User: The target is a DUF1905 domain-containing protein from Actinomycetota.

Target sequence: MVTKFKGVMIEWRGPSPFYFVPIPEGPSKKIKAMAAQLSYGWGVIPVLGKIGKTDFSTALIPKDGLYYLPIKNAVRFAEKLEVGSEVSVSISVGS

Starting nanobody, numbered sequentially: QVQLVESGGGLVQPGGSLRLSCAASGFTIDDYVMAWFRQAPGKEREGVSWLLSFLNTTTYVDSVKDRFTISRHNANNTVYLQMNMLKPEDTAIYYCAAISNDNLGRRGGDFDYWGQGTQVTVSS

This is the structural model for those sequences.
């Protein structure tokens, strides 16, 4: 299953910064409907993602009724992503 | 060297409580997803709970929801699993594990670091 969406990249400020794109409610609801078949048994969902020309792998993290897509530093630097910018994302779930 | 050391396991009666500890060295727990797994006799290892400090978020497998609480104490670089209302089906070896944000979503599902495990036995 391939899902495409746009979201605004945010930063989590702990001792080290981490970056995420919240997945909009519509796509999050579709992913949640599939979650029982896709989860590794503890709520995160492994995905393959693409932003621009950069492919990556990660896992979706459930929070407050949405899924959050972690943005690795390699992806952020390769695609020159900035906090507050809208990001177009394609993810493959269940492959 | 990275090390995860679990403690706090033991024998407990149904309805009882235990608190597991996972002391981490060689890395700061704030930079990792910290998780508890368990493996019951004759079963595959399963995830129990995880903590994403960078989203201040916790998640639990449904069978332990409302009974188990994962937490952390950053000054001691330690993660805890408070287990309440224990049932015989919670009997397992409990493992602490850590994975960096960069390694999330690997096919194969392996965490970067694992403790040796601590036995929890719930029986009357």
């Amino acid at each position: 299953m391939v899902t495409k969406f746009k979201g605004v990249m945010i930063e989590w400020r702990g001792p080290s910064p981490f970056y995420f794109v919240p997945i909009p409610e519509g796509p999050s609801k579709k992913i949640k409907a599939m979650a029982a078949q896709l989860s590794y048994g503890w709520g995160v969902i492994p995905v393959l993602g693409k932003i621009g020309k950069t492919d990556f792998s990660t896992a979706l993290i459930p929070k407050d009724g949405l899924y959050y897509l972690p943005i690795k530093n390699a992806v952020r630097f390769a695609e020159k992503l900035e906090v507050g910018s809208e990001v177009s994302v394609s993810i493959s779930v269940g492959s | 060297q990275v090390q995860l050391v679990e403690s706090g396991g033991g024998l407990v009666q149904p309805g009882g409580s235990l608190r597991l500890s996972c002391a981490a060295s060689g890395f700061t727990i704030d930079d990792y997803v910290m998780a508890w797994f368990r493996q019951a006799p004759g079963k595959e290892r399963e995830g129990v709970s995880w903590l994403l400090s960078f989203l201040n978020t916790t998640t639990y497998v449904d069978s332990v929801k409302d009974r188990f609480t994962i937490s952390r104490h950053n000054a001691n670089n330690t993660v805890y699993l408070q287990m309440n209302m224990l049932k015989p089906e919670d009997t397992a070896i409990y493992y602490c594990a850590a994975i960096s944000n960069d390694n999330l979503g690997r096919r194969g599902g392996d965490f970067d670091y694992w403790g040796q495990g601590t036995q929890v036995t719930v029986s009357s």

Expert: All structures and binding outcomes here are computed predictions, not measurements.

User: The first step is D31→V, W50→L, S53→F and T57→R. Binder W50 hydrogen-bonds to target W42's backbone and contacts W42, V44, I61 and P62, while the other three only graze the target. What happens?

Expert: The set is predicted to weaken binding, so the starting design remains the parent, the best so far. No reliable pose emerges, though leucine plausibly cannot cover tryptophan's broad footprint.

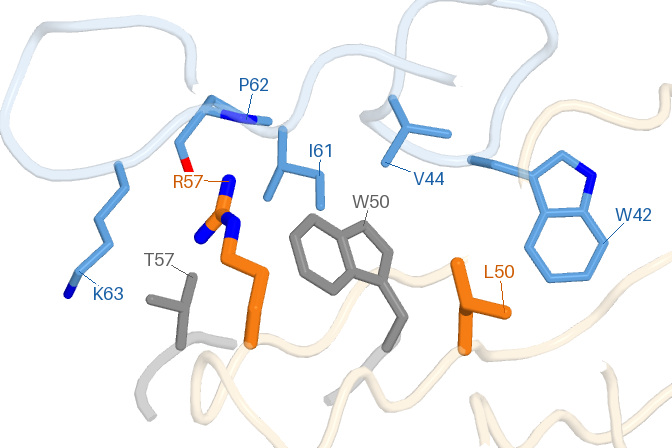
W50→L and T57→R near target W42, V44, I61 and P62, with old side chains gray, new ones orange and the target blue. Here and below, any dashes link polar atoms that lie close in one sampled model; the text goes by what most predictions agree on, which may be fewer bonds.

User: What about L55→Y and F111→L? In CDR2, L55 contacts target F20, I61, K63 and Y68; in CDR3, F111 meets target W42.

Expert: The pair is predicted to be harmful. The placement is uncertain, so contacts cannot explain why.

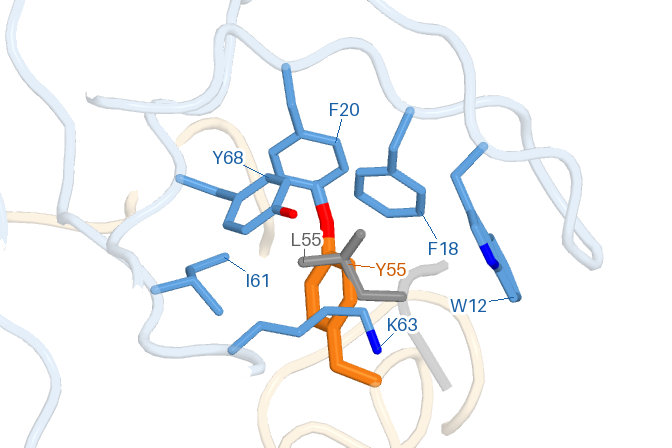
L55→Y near target F20, I61, K63 and Y68.

User: And L104→T with G105→W? Both CDR3 residues skim the target around T58 and A59.

Expert: This is computed to be unfavorable, with no dependable pose. Tryptophan may be too bulky for a glycine's place.

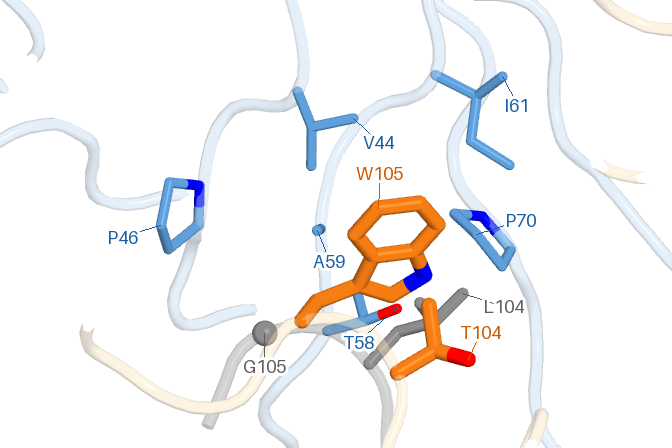
G105→W and L104→T near target P46, T58 and A59.

User: Next come F54→T and L55→F. F54 contacts target W12, F18 and F20, with a backbone hydrogen bond to W12, and L55 lies against F20, I61, K63 and Y68.

Expert: These swaps are predicted to strengthen binding and enter the parent. T54 keeps target F18 and F20, while F55 adds W12 to leucine's partners. Moving the ring along may suit this aromatic patch, despite some lost backbone hydrogen bonds.

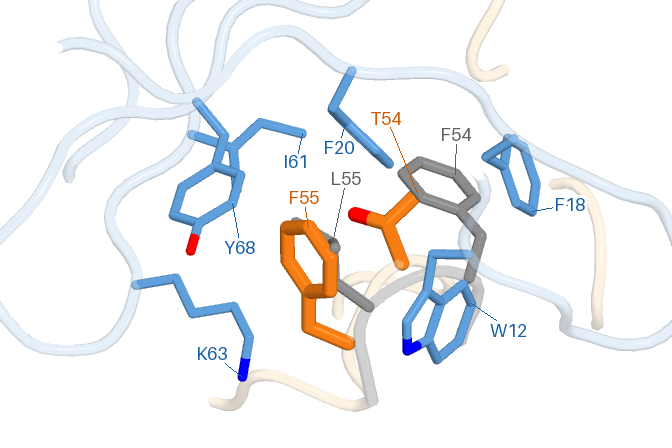
L55→F and F54→T among target W12, F18, F20 and Y68.

User: How do L104→D and R107→K fare? L104 brushes target residues including W42, A59 and I61, and R107 brushes Y40.

Expert: They are predicted to diminish binding. The model finds no convincing pose, but aspartate near nonpolar groups could be costly.

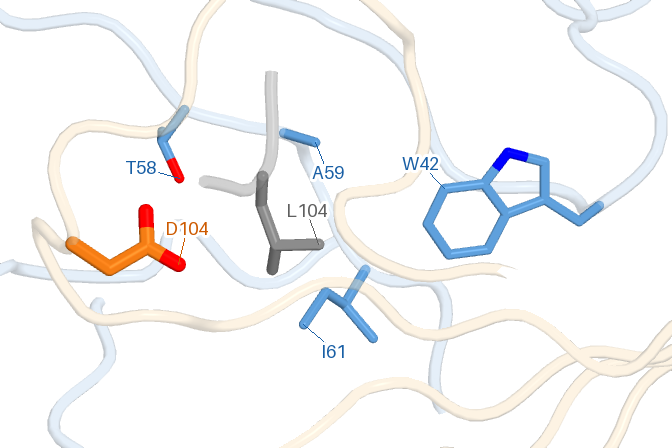
L104→D laid onto the parent's pose, near target W42, A59 and I61.

User: What of L52→F and R106→H? L52 touches target I61, and R106 has no stable partner.

Expert: The pair is predicted to be beneficial and carries forward. The pose shifts: F52 contacts target I61 and P62, H106 grazes S57 and K72, and framework F37 gains target W42. Added nonpolar contact may explain it, though neither swap is isolated.

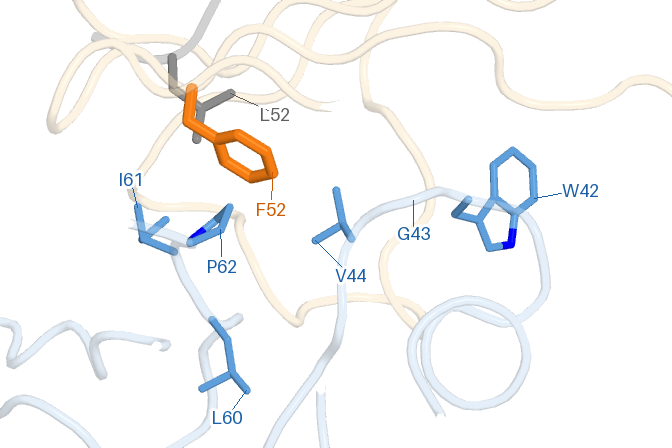
L52→F beside target I61 and P62.

User: Now take D30→T, L104→R, G108→D and G109→S. D30 rests on target P15 and L104 on A59, while both glycines skim P46.

Expert: This is predicted to be strongly deleterious, and no trustworthy pose results. New charges near nonpolar surface, or lost glycine flexibility, might be responsible.

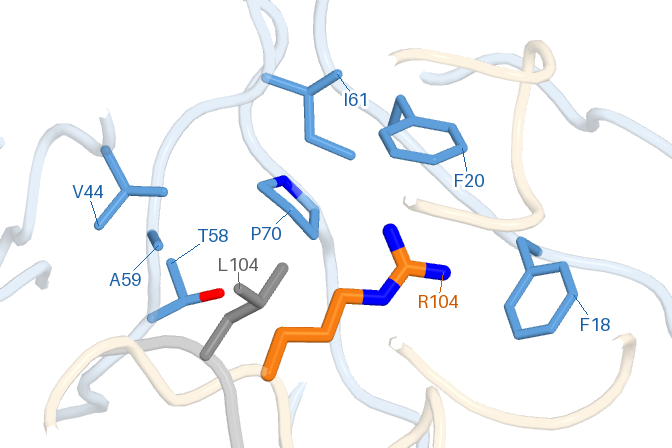
L104→R near target V44, A59 and I61.

User: What about T54→I and L104→F? T54 contacts target W12, F18 and F20, and L104 contacts A59.

Expert: Together they are predicted to boost binding, and both are kept. In a shifted pose, I54 contacts target W12 and F18, with a backbone hydrogen bond to W12. F104 covers target V44, A59 and I61 and bonds backbone to backbone with A59. Both likely bury more hydrophobic surface.

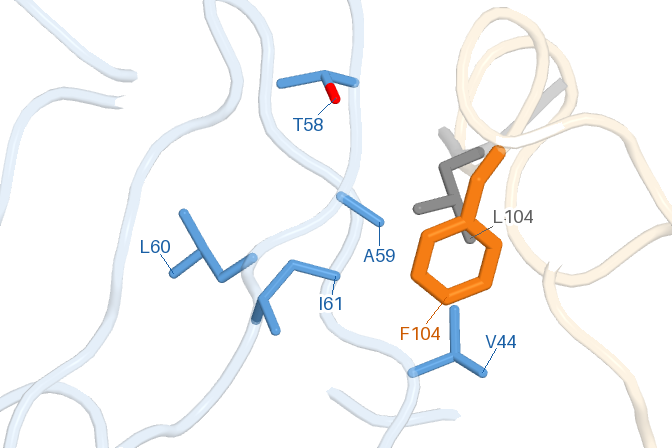
L104→F by target V44, A59 and I61.

User: Then come D30→E, D102→Q, F104→I and G108→P. D30 touches target P15, D102's backbone bonds to K72, F104 covers V44, A59 and I61, and G108 grazes V44 and P46.

Expert: The combination is computed to be favorable and becomes the parent. E30 keeps target P15, I104 moves to P70, and Q102 contacts K72 and N73, hydrogen-bonding to N73's backbone. Glutamine's reach may help, and P108, lacking a steady partner, may stiffen CDR3.

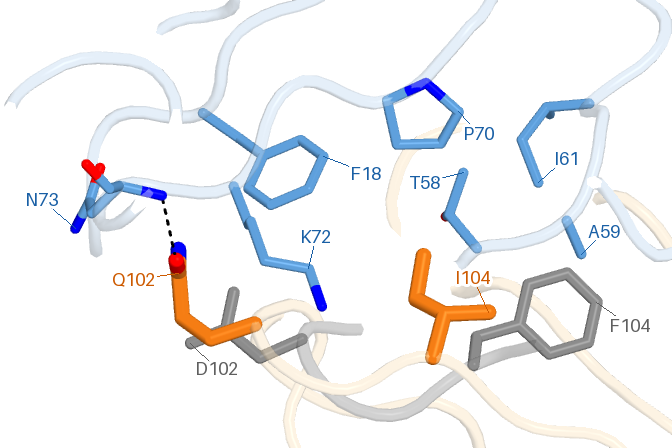
F104→I and D102→Q near target P70, K72 and N73.

User: And F55→R with T57→P? F55 spans target W12, F20, I61, K63 and Y68, and binder T57 touches I61 and P62.

Expert: These are predicted to weaken binding sharply. R55 retains just target W12 and a backbone hydrogen bond to K63, while P57 meets W12 and I61. Arginine probably fills the hydrophobic patch poorly.

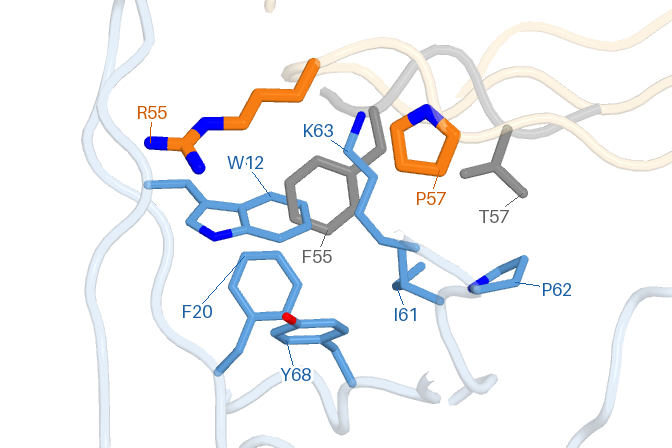
F55→R and T57→P near target W12, F20, I61 and Y68.

User: What do T57→R and I104→F do? T57 sits against target I61 and P62, and I104 against P70.

Expert: They are predicted to be very harmful. R57 hydrogen-bonds to target P62's backbone but loses I61, and F104 meets A59. The pose shifts, and binder A35 and F37 lose target W42, which may be the cost. Phenylalanine at 104 featured in an earlier gain, so context seems to matter.

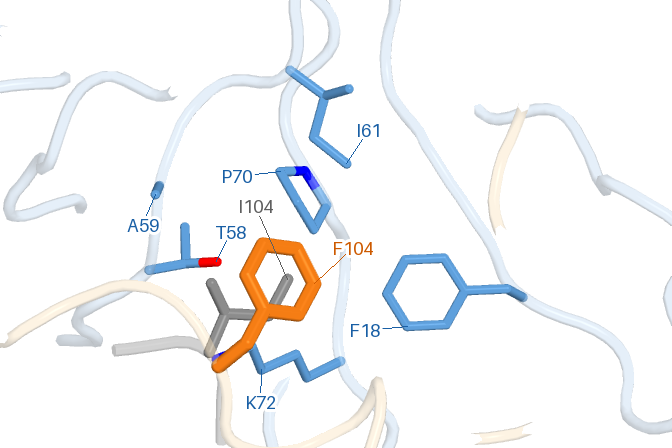
I104→F near target A59, I61 and P70.

User: How about D31→S and T57→I? D31 hydrogen-bonds to target S16, and T57 contacts I61 and P62.

Expert: The pair is computed to be highly unfavorable. I57 keeps threonine's partners, but S31 only grazes target P15 and S16. The lost hydrogen bond may contribute, as may lost packing by binder W50 and F52.

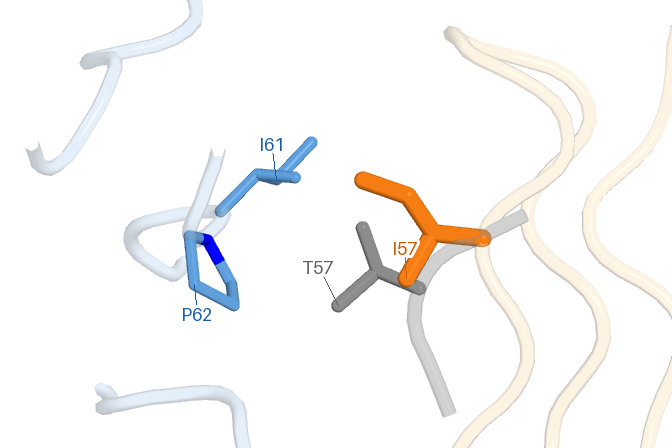
T57→I beside target I61 and P62.

User: Consider E30→D and F55→L. E30 touches target P15, and F55 touches W12, F20, I61, K63 and Y68.

Expert: These reversions are predicted to diminish binding. D30 still meets target P15, but L55 loses I61 and Y68, suggesting leucine is too small to span the patch here.

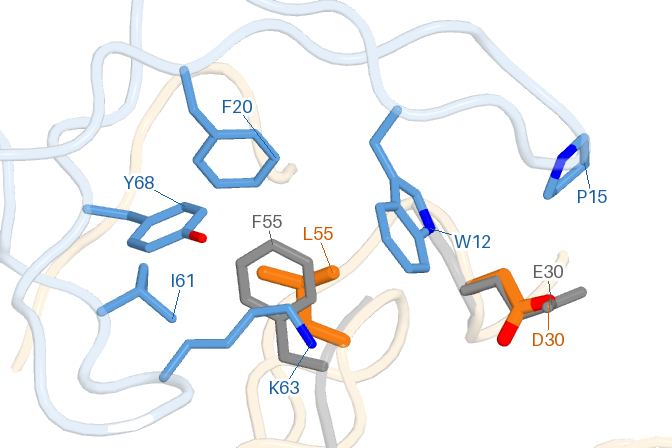
F55→L and E30→D near target P15, F20, I61 and Y68.

User: What of D31→T and I54→V? D31 bonds to target S16, and I54 lies against W12, F18 and F20.

Expert: This step is predicted to be deleterious. V54 keeps the same partners, whereas T31 loses the hydrogen bond and binder T28 leaves target P15. A looser CDR1 is a plausible cause.

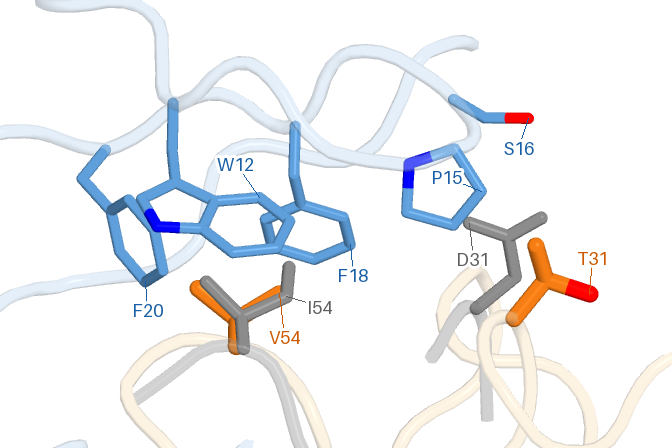
I54→V and D31→T near target W12, S16, F18 and F20.

User: Next are E30→D, I54→V, Q102→R and H106→P. E30 touches target P15, I54 the aromatic patch, and Q102 K72 and N73. H106 now contacts Y40, V44 and P46, with a backbone hydrogen bond to W42.

Expert: Binding is predicted to weaken greatly. D30 keeps target P15, V54 loses F20, R102 turns to P17 and F18, and P106 meets P46, S57 and T58. Displacing both CDR3 residues from their partners probably hurts.

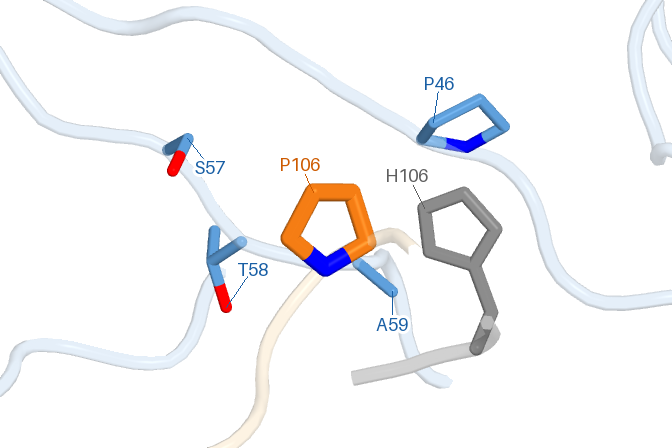
H106→P near target P46, S57 and T58, with the old binder laid onto the new pose.

User: And E30→S, D31→S, I54→V and N101→A? E30 meets target P15, D31 bonds to S16, I54 contacts W12, F18 and F20, and N101 touches F18.

Expert: The set is predicted to be markedly harmful. S30, V54 and A101 keep their partners, but S31 trades the hydrogen bond for contact with target F18. Several smaller side chains together may leave the interface underfilled.

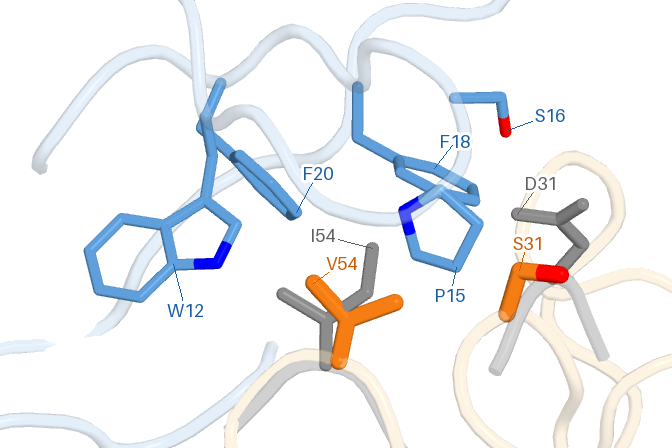
I54→V and D31→S near target W12, S16, F18 and F20.

User: What about E30→L, I54→V, T57→E and R107→G? The old residues touch target P15, the aromatic patch, I61 and P62, and Y40, respectively.

Expert: They are predicted to diminish binding substantially. L30 keeps target P15, but V54 loses F20, E57 loses I61, and both G107 and H106 leave Y40. These scattered losses likely add up.

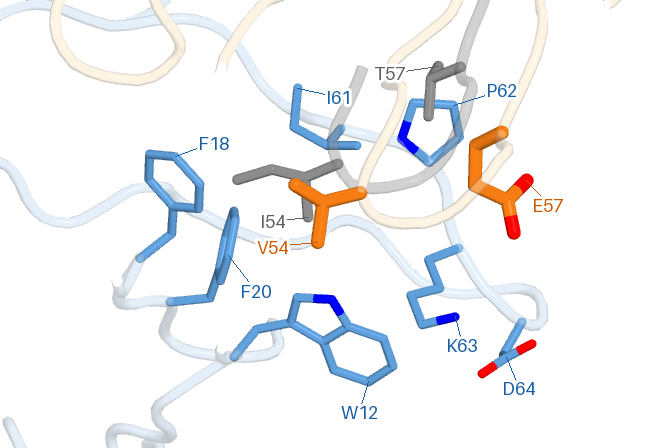
I54→V and T57→E near target F20, I61 and P62.

User: How do E30→S and H106→R fare? E30 contacts target P15, and H106 contacts Y40, V44 and P46 while bonding to W42.

Expert: This is computed to be very unfavorable. S30 keeps target P15, but R106 reaches L48, S57 and S95's backbone. The pose shifts and binder A35 and F37 lose target W42, suggesting arginine does not fit histidine's niche.

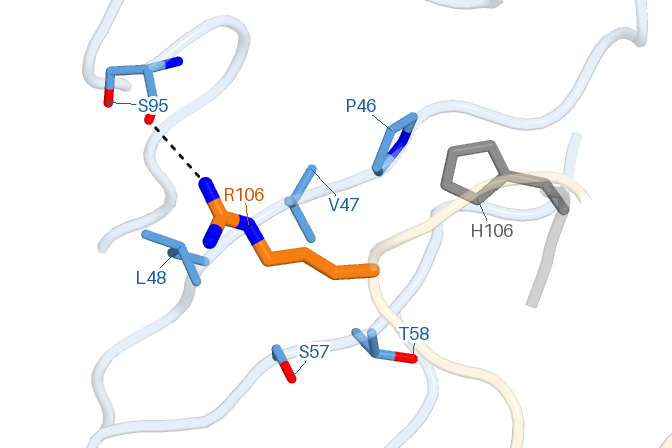
H106→R near target L48, S57 and S95, with the old binder laid onto the new pose.

User: And D31→T, F52→M, Q102→L and I104→V? D31 bonds to target S16, F52 contacts F18, F20 and I61, Q102 bonds to N73, and I104 touches P70.

Expert: These are predicted to be severely deleterious. Without a credible pose the cause is unclear, though leucine cannot supply glutamine's side-chain hydrogen bonds.

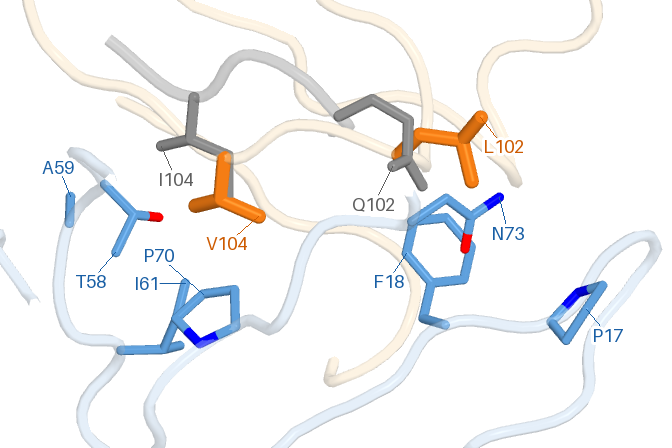
Q102→L and I104→V near target F18, P70 and N73.

User: Which design is best overall, and what does this target want?

Expert: The best carries D30→E, L52→F, F54→I, L55→F, D102→Q, L104→I, R106→H and G108→P. It is predicted to bind far better than the start, with a confidently modelled interface.

Its sequence is: QVQLVESGGGLVQPGGSLRLSCAASGFTIEDYVMAWFRQAPGKEREGVSWLFSIFNTTTYVDSVKDRFTISRHNANNTVYLQMNMLKPEDTAIYYCAAISNQNIGHRPGDFDYWGQGTQVTVSS

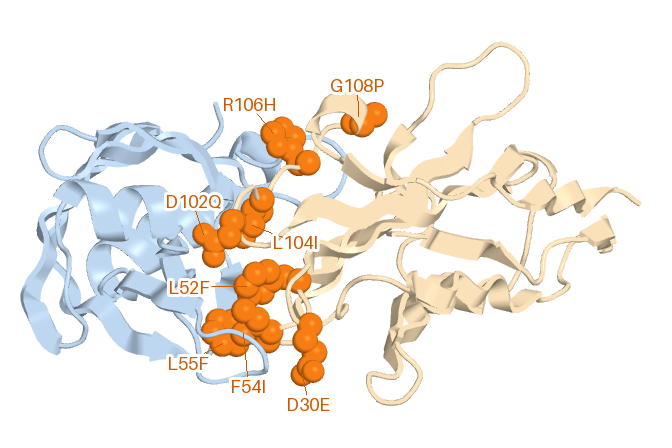
The final complex, with the target pale blue, the binder pale orange and side chains that differ from the start as orange spheres.

The predictions favor a hydrophobic CDR2, with F52, I54 and F55 covering target W12, F18, F20, I61 and Y68, and compact T57 beside I61 and P62. They favor surrounding target W42 with binder A35, F37, W50 and V61. In CDR3, they favor polar Q102 at target N73, aliphatic I104 at P70, and H106's ring against Y40, V44 and P46. In CDR1, they favor E30 at target P15 and D31 hydrogen-bonding to S16.

They disfavor charges at binder 55, 57 and 104, smaller side chains at 50, 54 and 55, replacing D31 or H106, and shifts that loosen the hold on target W42. Because swaps always come in groups, each preference for a single position remains an inference.